A phenylalanine on an exposed strand was the landmark of this site on the target, a DUF3471 domain-containing protein from Gemmataceae. An 80-residue minibinder lay against it. All structures and binding outcomes here were predicted by computation, and none came from an experiment.

Target sequence: MTRFALIAVGLMAFPVVARAADEAKGEKAAHTVYDAYFEKNNSGLKGDATYTALTSKDGFEKVFAARPPLRGGKKPVLLAPDAFDKQFVAAVIKRGPAITTYKIEAVTLDKDGTLYVQYKAESGPAGTATFASPLIVSVPKEGAKKVTFIENGKTVNTVDAK

Starting binder sequence: MSALRKIVEEEIKNLEKEVEQSGKAKAEVDHADLDDEDDTLKFRFFVEKDDDDGFKSVGTAEKVLPITPEEVAKFVEELQ

Here is the predicted structure of the unmutated complex.
Amino acid sequence: MTRFALIAVGLMAFPVVARAADEAKGEKAAHTVYDAYFEKNNSGLKGDATYTALTSKDGFEKVFAARPPLRGGKKPVLLAPDAFDKQFVAAVIKRGPAITTYKIEAVTLDKDGTLYVQYKAESGPAGTATFASPLIVSVPKEGAKKVTFIENGKTVNTVDAK
Amino acid sequence: MSALRKIVEEEIKNLEKEVEQSGKAKAEVDHADLDDEDDTLKFRFFVEKDDDDGFKSVGTAEKVLPITPEEVAKFVEELQ
């Protein structure tokens, strides 16, 4: 009697539910997360999400502007003027009725030239405003040919690092 | 002038509260812009959220409100 129920339970445990999460590959890469920038109104970017690699100062400044200094607040930490000599920016912008928050889990560079940015993203409660929530990470140029974004264990995009 | 200014200032405060409550974040108005083309008032806010689990966001919010014909008429009248 119970043996037939156990067989049915075993069949219901099929691997569709057990698929392994995607993970960053290769060696740990140096990186810095910047939280003093916001997406410009005239960035030219649209949609629920942008995944991009910004390899020049001019390209970065087309998309992002520094937050003005707050009265009585800390001076923001900005990219150095020469940052793009040896670094580029991997960026995510989530847009919609909720704020997205991010936590970097890994940044790695694989021997095939793939730089992985792996992160968790959490969505706050939906409201009546439209939010733009950036994740901005500087990473080394050397050896990187493309960037693969892994969000919450899922590869969501791969872009060239030109 | 002072009546319209007070209405605008009160609406900014209400919108800041709304963004802070819905986003569970801090918000501060950056800019307000009147768009004649579609009769809207657009507010942009800087938004900051940093929770105990190390999740972060520093970004923007935009709130777009239609302007009533009554509010437009009041604004035009105060300019004269």

That phenylalanine, target Phe131, met binder Val19, Val47 and Ala61. On either side, the binder's third strand paired with the target through backbone hydrogen bonds, from Thr60 to target Ala132 and from Glu62 to target Thr130. Each candidate was built on the running best, initially this starting design.

The first candidate put valine in place of Thr60, and was predicted to bind more weakly than the running best. Besides pairing through its backbone, the threonine had rested against target Phe38. Valine is similar in shape but has a methyl instead of the hydroxyl, and it yielded no reliable bound structure, suggesting that the hydroxyl mattered. Thr60 stayed.

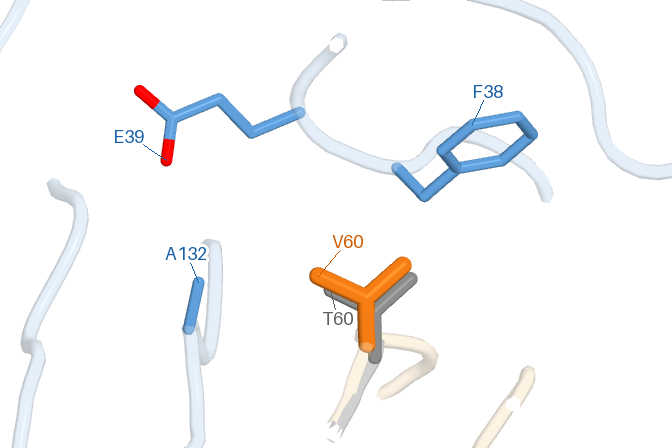
Valine in place of Thr60 near target Phe38, Glu39 and Ala132, with the old side chain gray, the new one orange and target residues blue. Only one of the repeated predictions is pictured each time, with dashes for its possible hydrogen bonds; a bond that most other predictions lack is treated as absent in the text.

Arginine in place of Glu62 was an affinity-neutral substitution in the model, and was not kept. The backbone bond to target Thr130 survived the charge reversal, although the binder shifted. Its first helix gained contacts with target Gly127, Thr128 and Phe131, while its second strand lost contacts with target Phe38 and Asn41, perhaps an even trade.

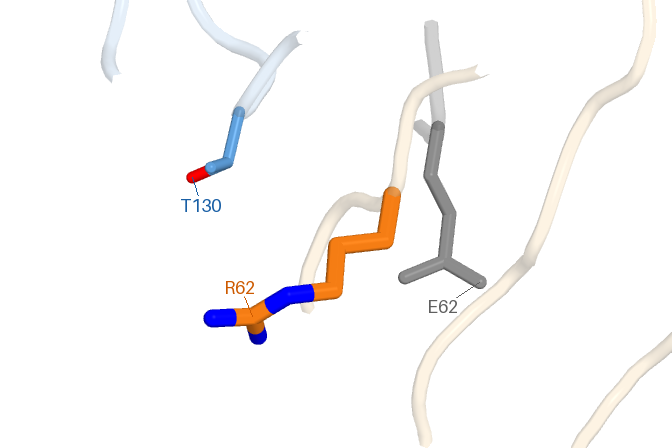
Arginine in place of Glu62, beside target Thr130.

With glutamine in place of Glu9, the binder was expected to hold the target as before. Neither residue made steady contact from this position in the first helix, so the charge probably mattered little. The running best stood.

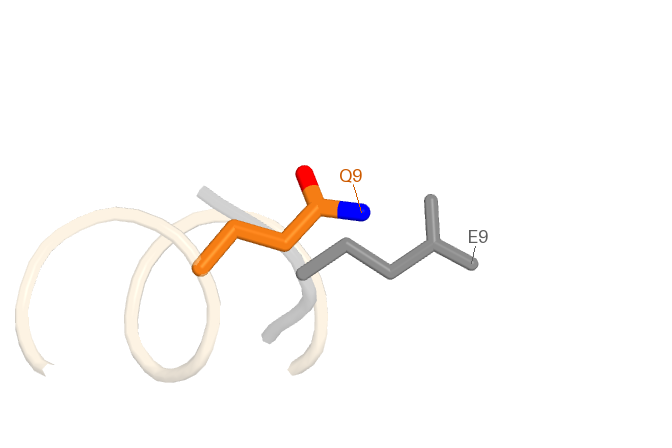
Glutamine in place of Glu9, with no target residue near enough to draw.

For glycine in place of Glu62, the prediction was greatly weakened binding, and the candidate was dropped. Glutamate had bonded to target Thr130 only through its backbone, yet glycine left the binder without a dependable placement. A side chain also restrains its own backbone, and glycine may have made the pairing strand too flexible.

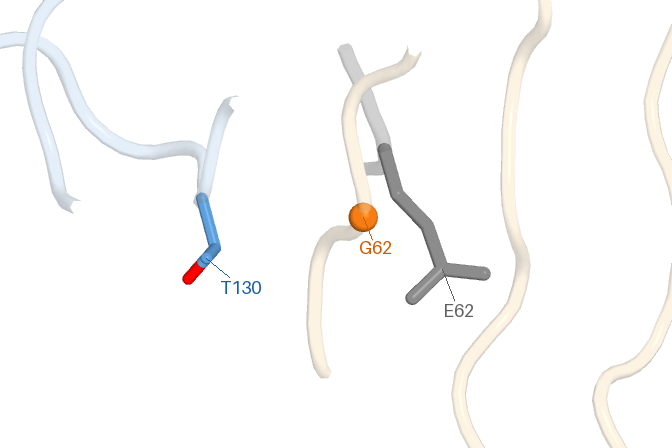
Glycine in place of Glu62, beside target Thr130.

Modelled binding deteriorated with phenylalanine in place of Lys63, further along the third strand. Lysine had lain against target Thr128 and hydrogen-bonded to it. A phenyl ring cannot supply that bond, which may be why the complex became uncertain. Lys63 was retained.

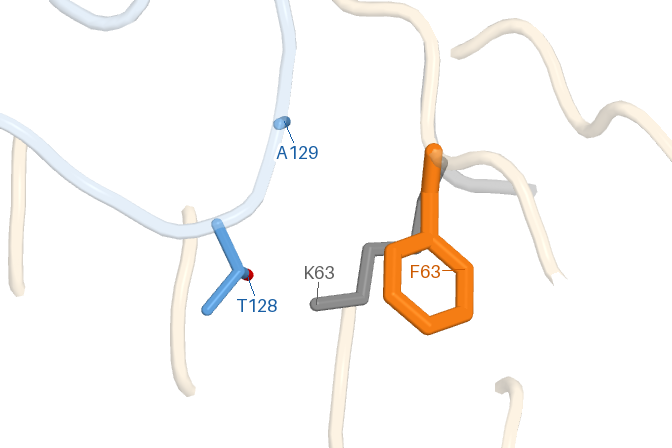
Phenylalanine in place of Lys63, near target Thr128 and Ala129.

The candidate with lysine in place of Pro66 was predicted to bind far more tightly, and became the running best. Neither residue touched the target steadily, but elsewhere binder Ser22 reached target Pro125, binder Glu28 bonded to the backbone of target Arg71, and binder Arg44 met target Phe38. Proline lacks an amide hydrogen and fits poorly in strands, so its removal plausibly helped the binder's sheet settle.

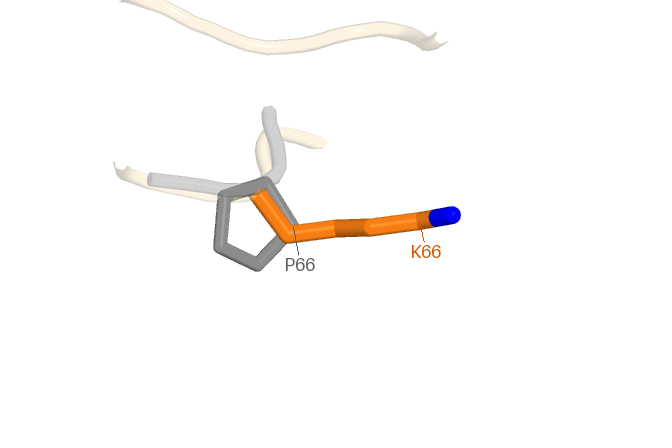
Lysine in place of Pro66, with no target residue near enough to draw.

Valine in place of Arg44, on the second strand, sharply reduced computed affinity and was discarded. Arginine had leaned on target Phe38 and hydrogen-bonded to Asn41, whereas valine only grazed Asn41. The lost reach and polar tip apparently outweighed new contacts with target Ile99, Thr128 and Ala129.

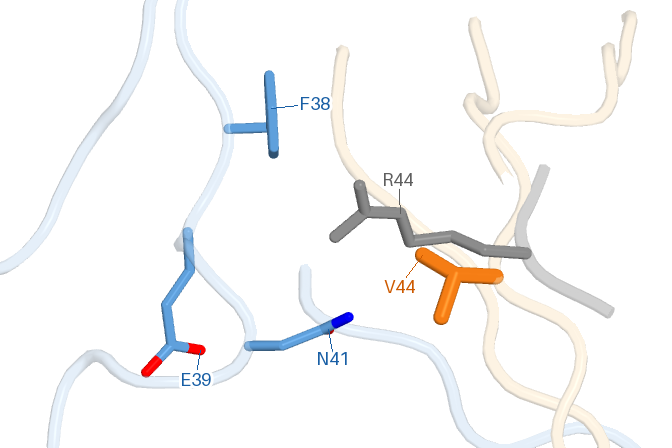
Valine in place of Arg44, near target Phe38, Glu39 and Asn41.

When valine in place of Thr60 was tried again, now alongside Lys66, the binder was expected to hold the target much more loosely. The arrangement with threonine against target Phe38 and Ala132 again gave way to an uncertain one. Lys66 had not made valine tolerable, and Thr60 remained.

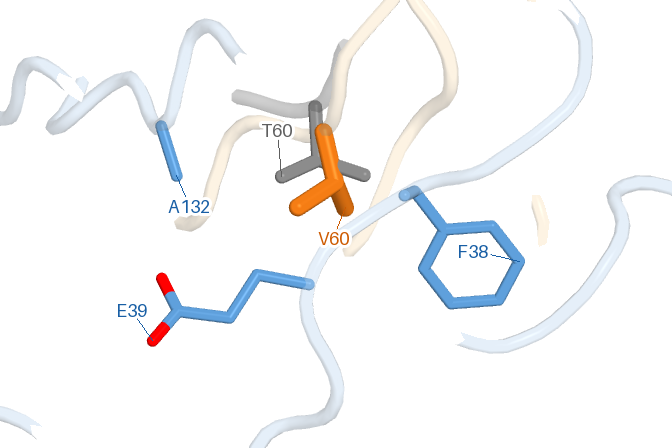
Valine in place of Thr60, near target Phe38, Glu39 and Ala132.

For arginine in place of Glu28 together with phenylalanines in place of Gly59 and Thr60, the prediction was much weaker binding. Glu28 had touched target Leu70 and Arg71, while the other two lay by target Ala132. No convincing complex formed. Two rings may have crowded the paired strands, or the target's arginines may have repelled the new one, but the effects could not be separated. None was kept.

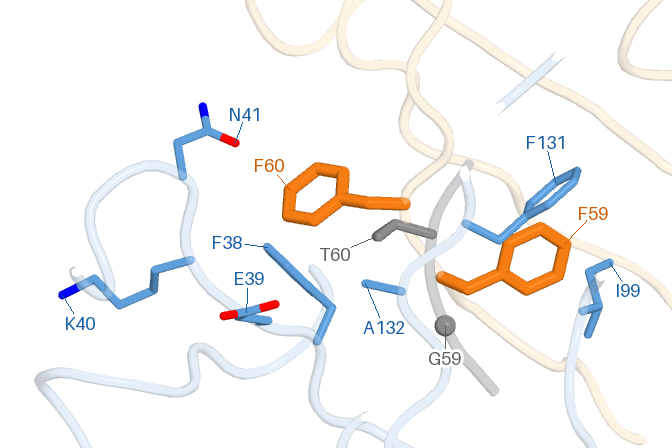
Phenylalanines in place of Gly59 and Thr60, near target Phe38, Asn41, Ile99 and Phe131.

Predicted binding improved with leucine in place of Val19, aspartate in place of Glu28 and tyrosine in place of Asp50, and all three were carried forward. Asp28, on the first strand, still touched target Leu70 but exchanged the contacts with Arg71 for a salt bridge to Arg67. Leu19 stayed on target Phe131, and position 50 made no steady contact before or after. Binder Lys26 and Glu48 also engaged target Leu70, while binder Arg44 lost contacts. The salt bridge was a plausible contributor, though no substitution was tested alone.

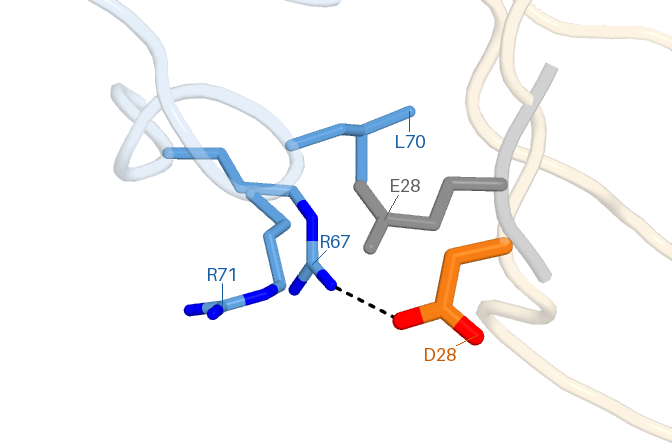
Aspartate in place of Glu28, near target Arg67, Leu70 and Arg71.

Against this new running best, the candidate with leucine in place of Glu62 was computed to bind far more weakly and was set aside. The pairing with target Thr130 could no longer be modelled reliably. Since arginine had been tolerated and glycine had not, the position seemed to prefer a long polar side chain of either charge.

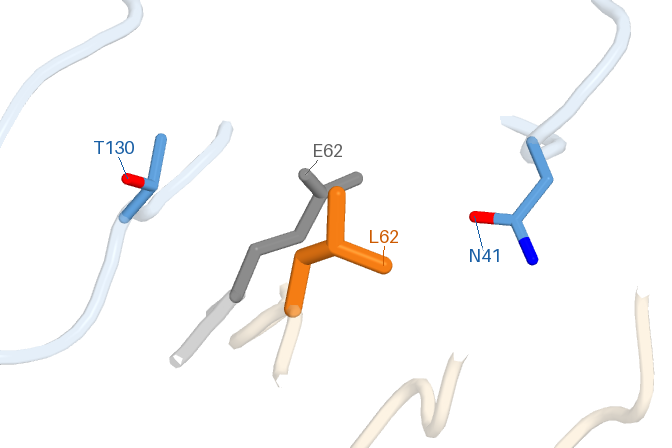
Leucine in place of Glu62, near target Asn41 and Thr130.

Alanine in place of Gly59 enhanced predicted affinity and joined the running best. Glycine had only brushed target Phe38, Ala132, Ser133 and Pro134, whereas alanine nestled against Ile99 and Ser133. Binder Lys56 also gained a hydrogen bond to the backbone of target Asp35. The methyl probably filled a small gap, and may have steadied the third strand.

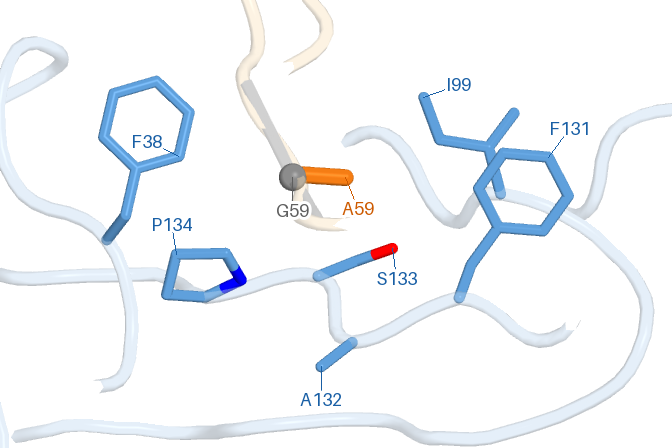
Alanine in place of Gly59, near target Phe38, Ile99, Ser133 and Pro134.

With valine in place of Ala59, the modelled binder held the target more loosely. Valine still touched target Ile99 and Ser133, but the binder shifted, gaining contacts with target Ala36 and Asn41 and losing some with Leu70 and Arg71. The gap seemed too small for a branched side chain, and alanine stayed.

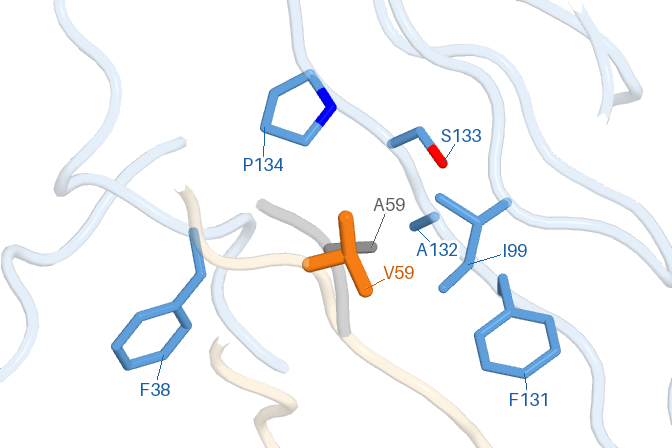
Valine in place of Ala59, near target Phe38, Ile99, Phe131 and Ser133.

For leucine in place of Phe55, alanine in place of Ser57 and lysine in place of Val76, predicted binding was essentially unchanged. Leu55 reached target Asp35 where phenylalanine had made no steady contact, but Ala57 gave up serine's close fit against target Thr101. Position 76, in the second helix, remained outside the interface. Some contacts with target Asp35 and Arg71 lapsed elsewhere. Gains and losses may have cancelled, and the candidate was not adopted.

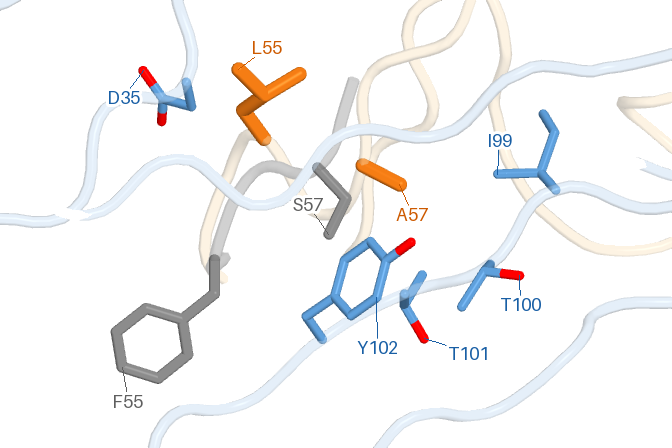
Leucine in place of Phe55 and alanine in place of Ser57, near target Asp35, Ile99 and Thr101.

Computed binding deteriorated severely with alanine in place of Val29, so valine was kept. It had only skimmed target Arg67, and alanine made no steady contact, a difference too small to explain the result. However, binder Glu16 and Ala27 lost their bonds to target Arg71, and binder Glu48 left target Pro69. Valine favors strands and may have braced the binder opposite this loop.

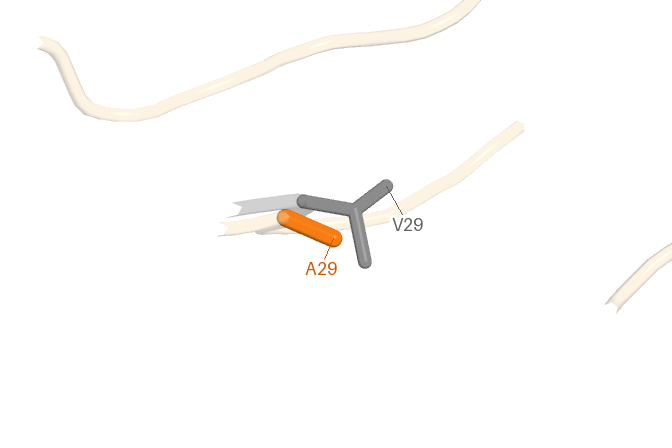
Alanine in place of Val29, with no target residue near enough to draw.

The candidate with glutamine in place of Glu18, glutamate in place of His31 and leucine in place of Phe46 was predicted to bind far more weakly and was dropped. Glu18 had hydrogen-bonded to both the side chain and backbone of target Thr128, whereas glutamine turned to Pro125 and Phe131. Leu46 kept target Phe38 but lost Arg67, whose charged group suits an aromatic neighbor. Glu31 turned a faint contact with target Asn41 into a hydrogen bond, apparently too little compensation. No single substitution could be blamed.

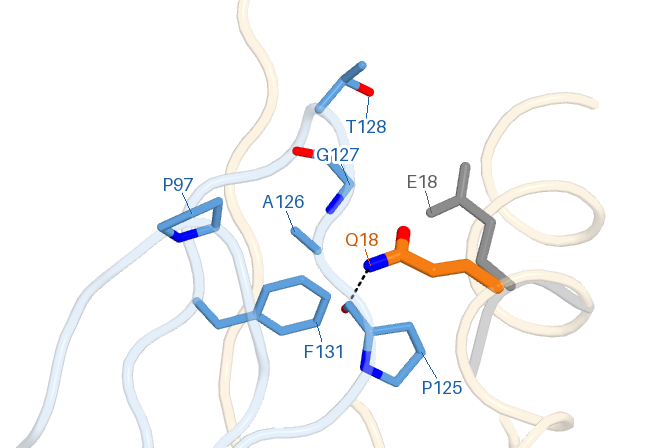
Glutamine in place of Glu18, near target Pro125, Thr128 and Phe131.

Isoleucine in place of Leu19, leucine in place of Val47 and aspartate in place of Glu62 together greatly reduced expected affinity and were rejected. Leu19 and Val47 had shared target Ile99, Leu19 had also covered Phe131, and Glu62 had paired with Thr130. Although each substitution looked conservative, no trustworthy complex emerged. Altered branching could have spoiled the hydrophobic fit, or aspartate, a poor strand former, could have disturbed the pairing.

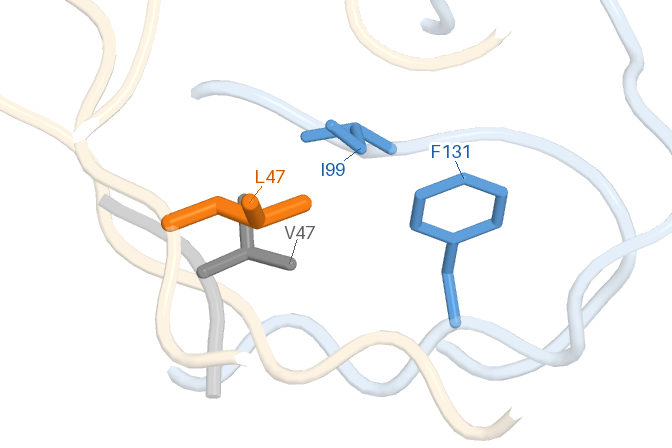
Leucine in place of Val47, near target Ile99 and Phe131.

With glutamine in place of Asp28, phenylalanine in place of Glu48 and tyrosine in place of Lys49, the binder was predicted to hold the target far more loosely. It also sat differently. Gln28 lacked the salt bridge to target Arg67, Phe48 met target Phe38, Arg67 and Pro68 instead of Pro69 and Leu70, and Tyr49 touched target Ile99 as lysine had. Removing two acids beside a positively charged loop was one possible cause. The running best was retained.

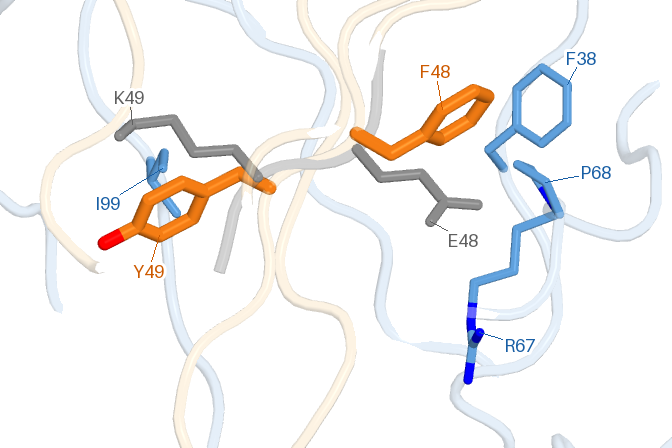
Phenylalanine in place of Glu48 and tyrosine in place of Lys49, near target Phe38, Arg67, Pro68 and Ile99, with the old binder overlaid on the new pose.

The best design overall therefore carried Leu19, Asp28, Tyr50, Ala59 and Lys66. Its interface was modelled with confidence, and it was predicted to bind far better than the start.

Final binder sequence: MSALRKIVEEEIKNLEKELEQSGKAKADVDHADLDDEDDTLKFRFFVEKYDDDGFKSVATAEKVLKITPEEVAKFVEELQ

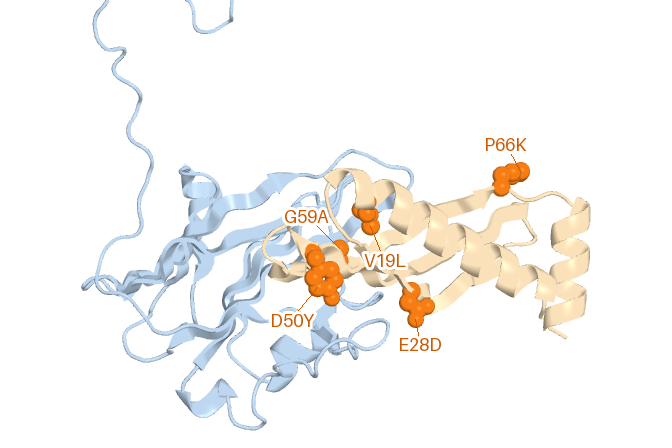
The whole final complex, with the target pale blue, the binder pale orange and side chains that differ from the start as orange spheres.

Taken together, the predictions favored a binder strand paired with target Thr130 and Ala132, carrying alanine at 59, threonine at 60 and a long polar residue at 62. Around it, aliphatic side chains at binder positions 15, 19, 47 and 61 covered target Phe131 and Ile99, while binder Glu18 and Lys63 hydrogen-bonded to target Thr128. Binder Arg44 and Phe46 supplied reach and an aromatic face toward target Asn41 and Phe38, and acids at 16, 28 and 48 met the target loop from Arg67 to Arg71.

The predictions also favored valine over alanine at 29 and lysine over proline at 66, probably as support for the binder's sheet. They went against valine at 44, 59 or 60, glycine or leucine at 62, phenylalanine at 63, and combinations that stripped acids from beside the target's arginines.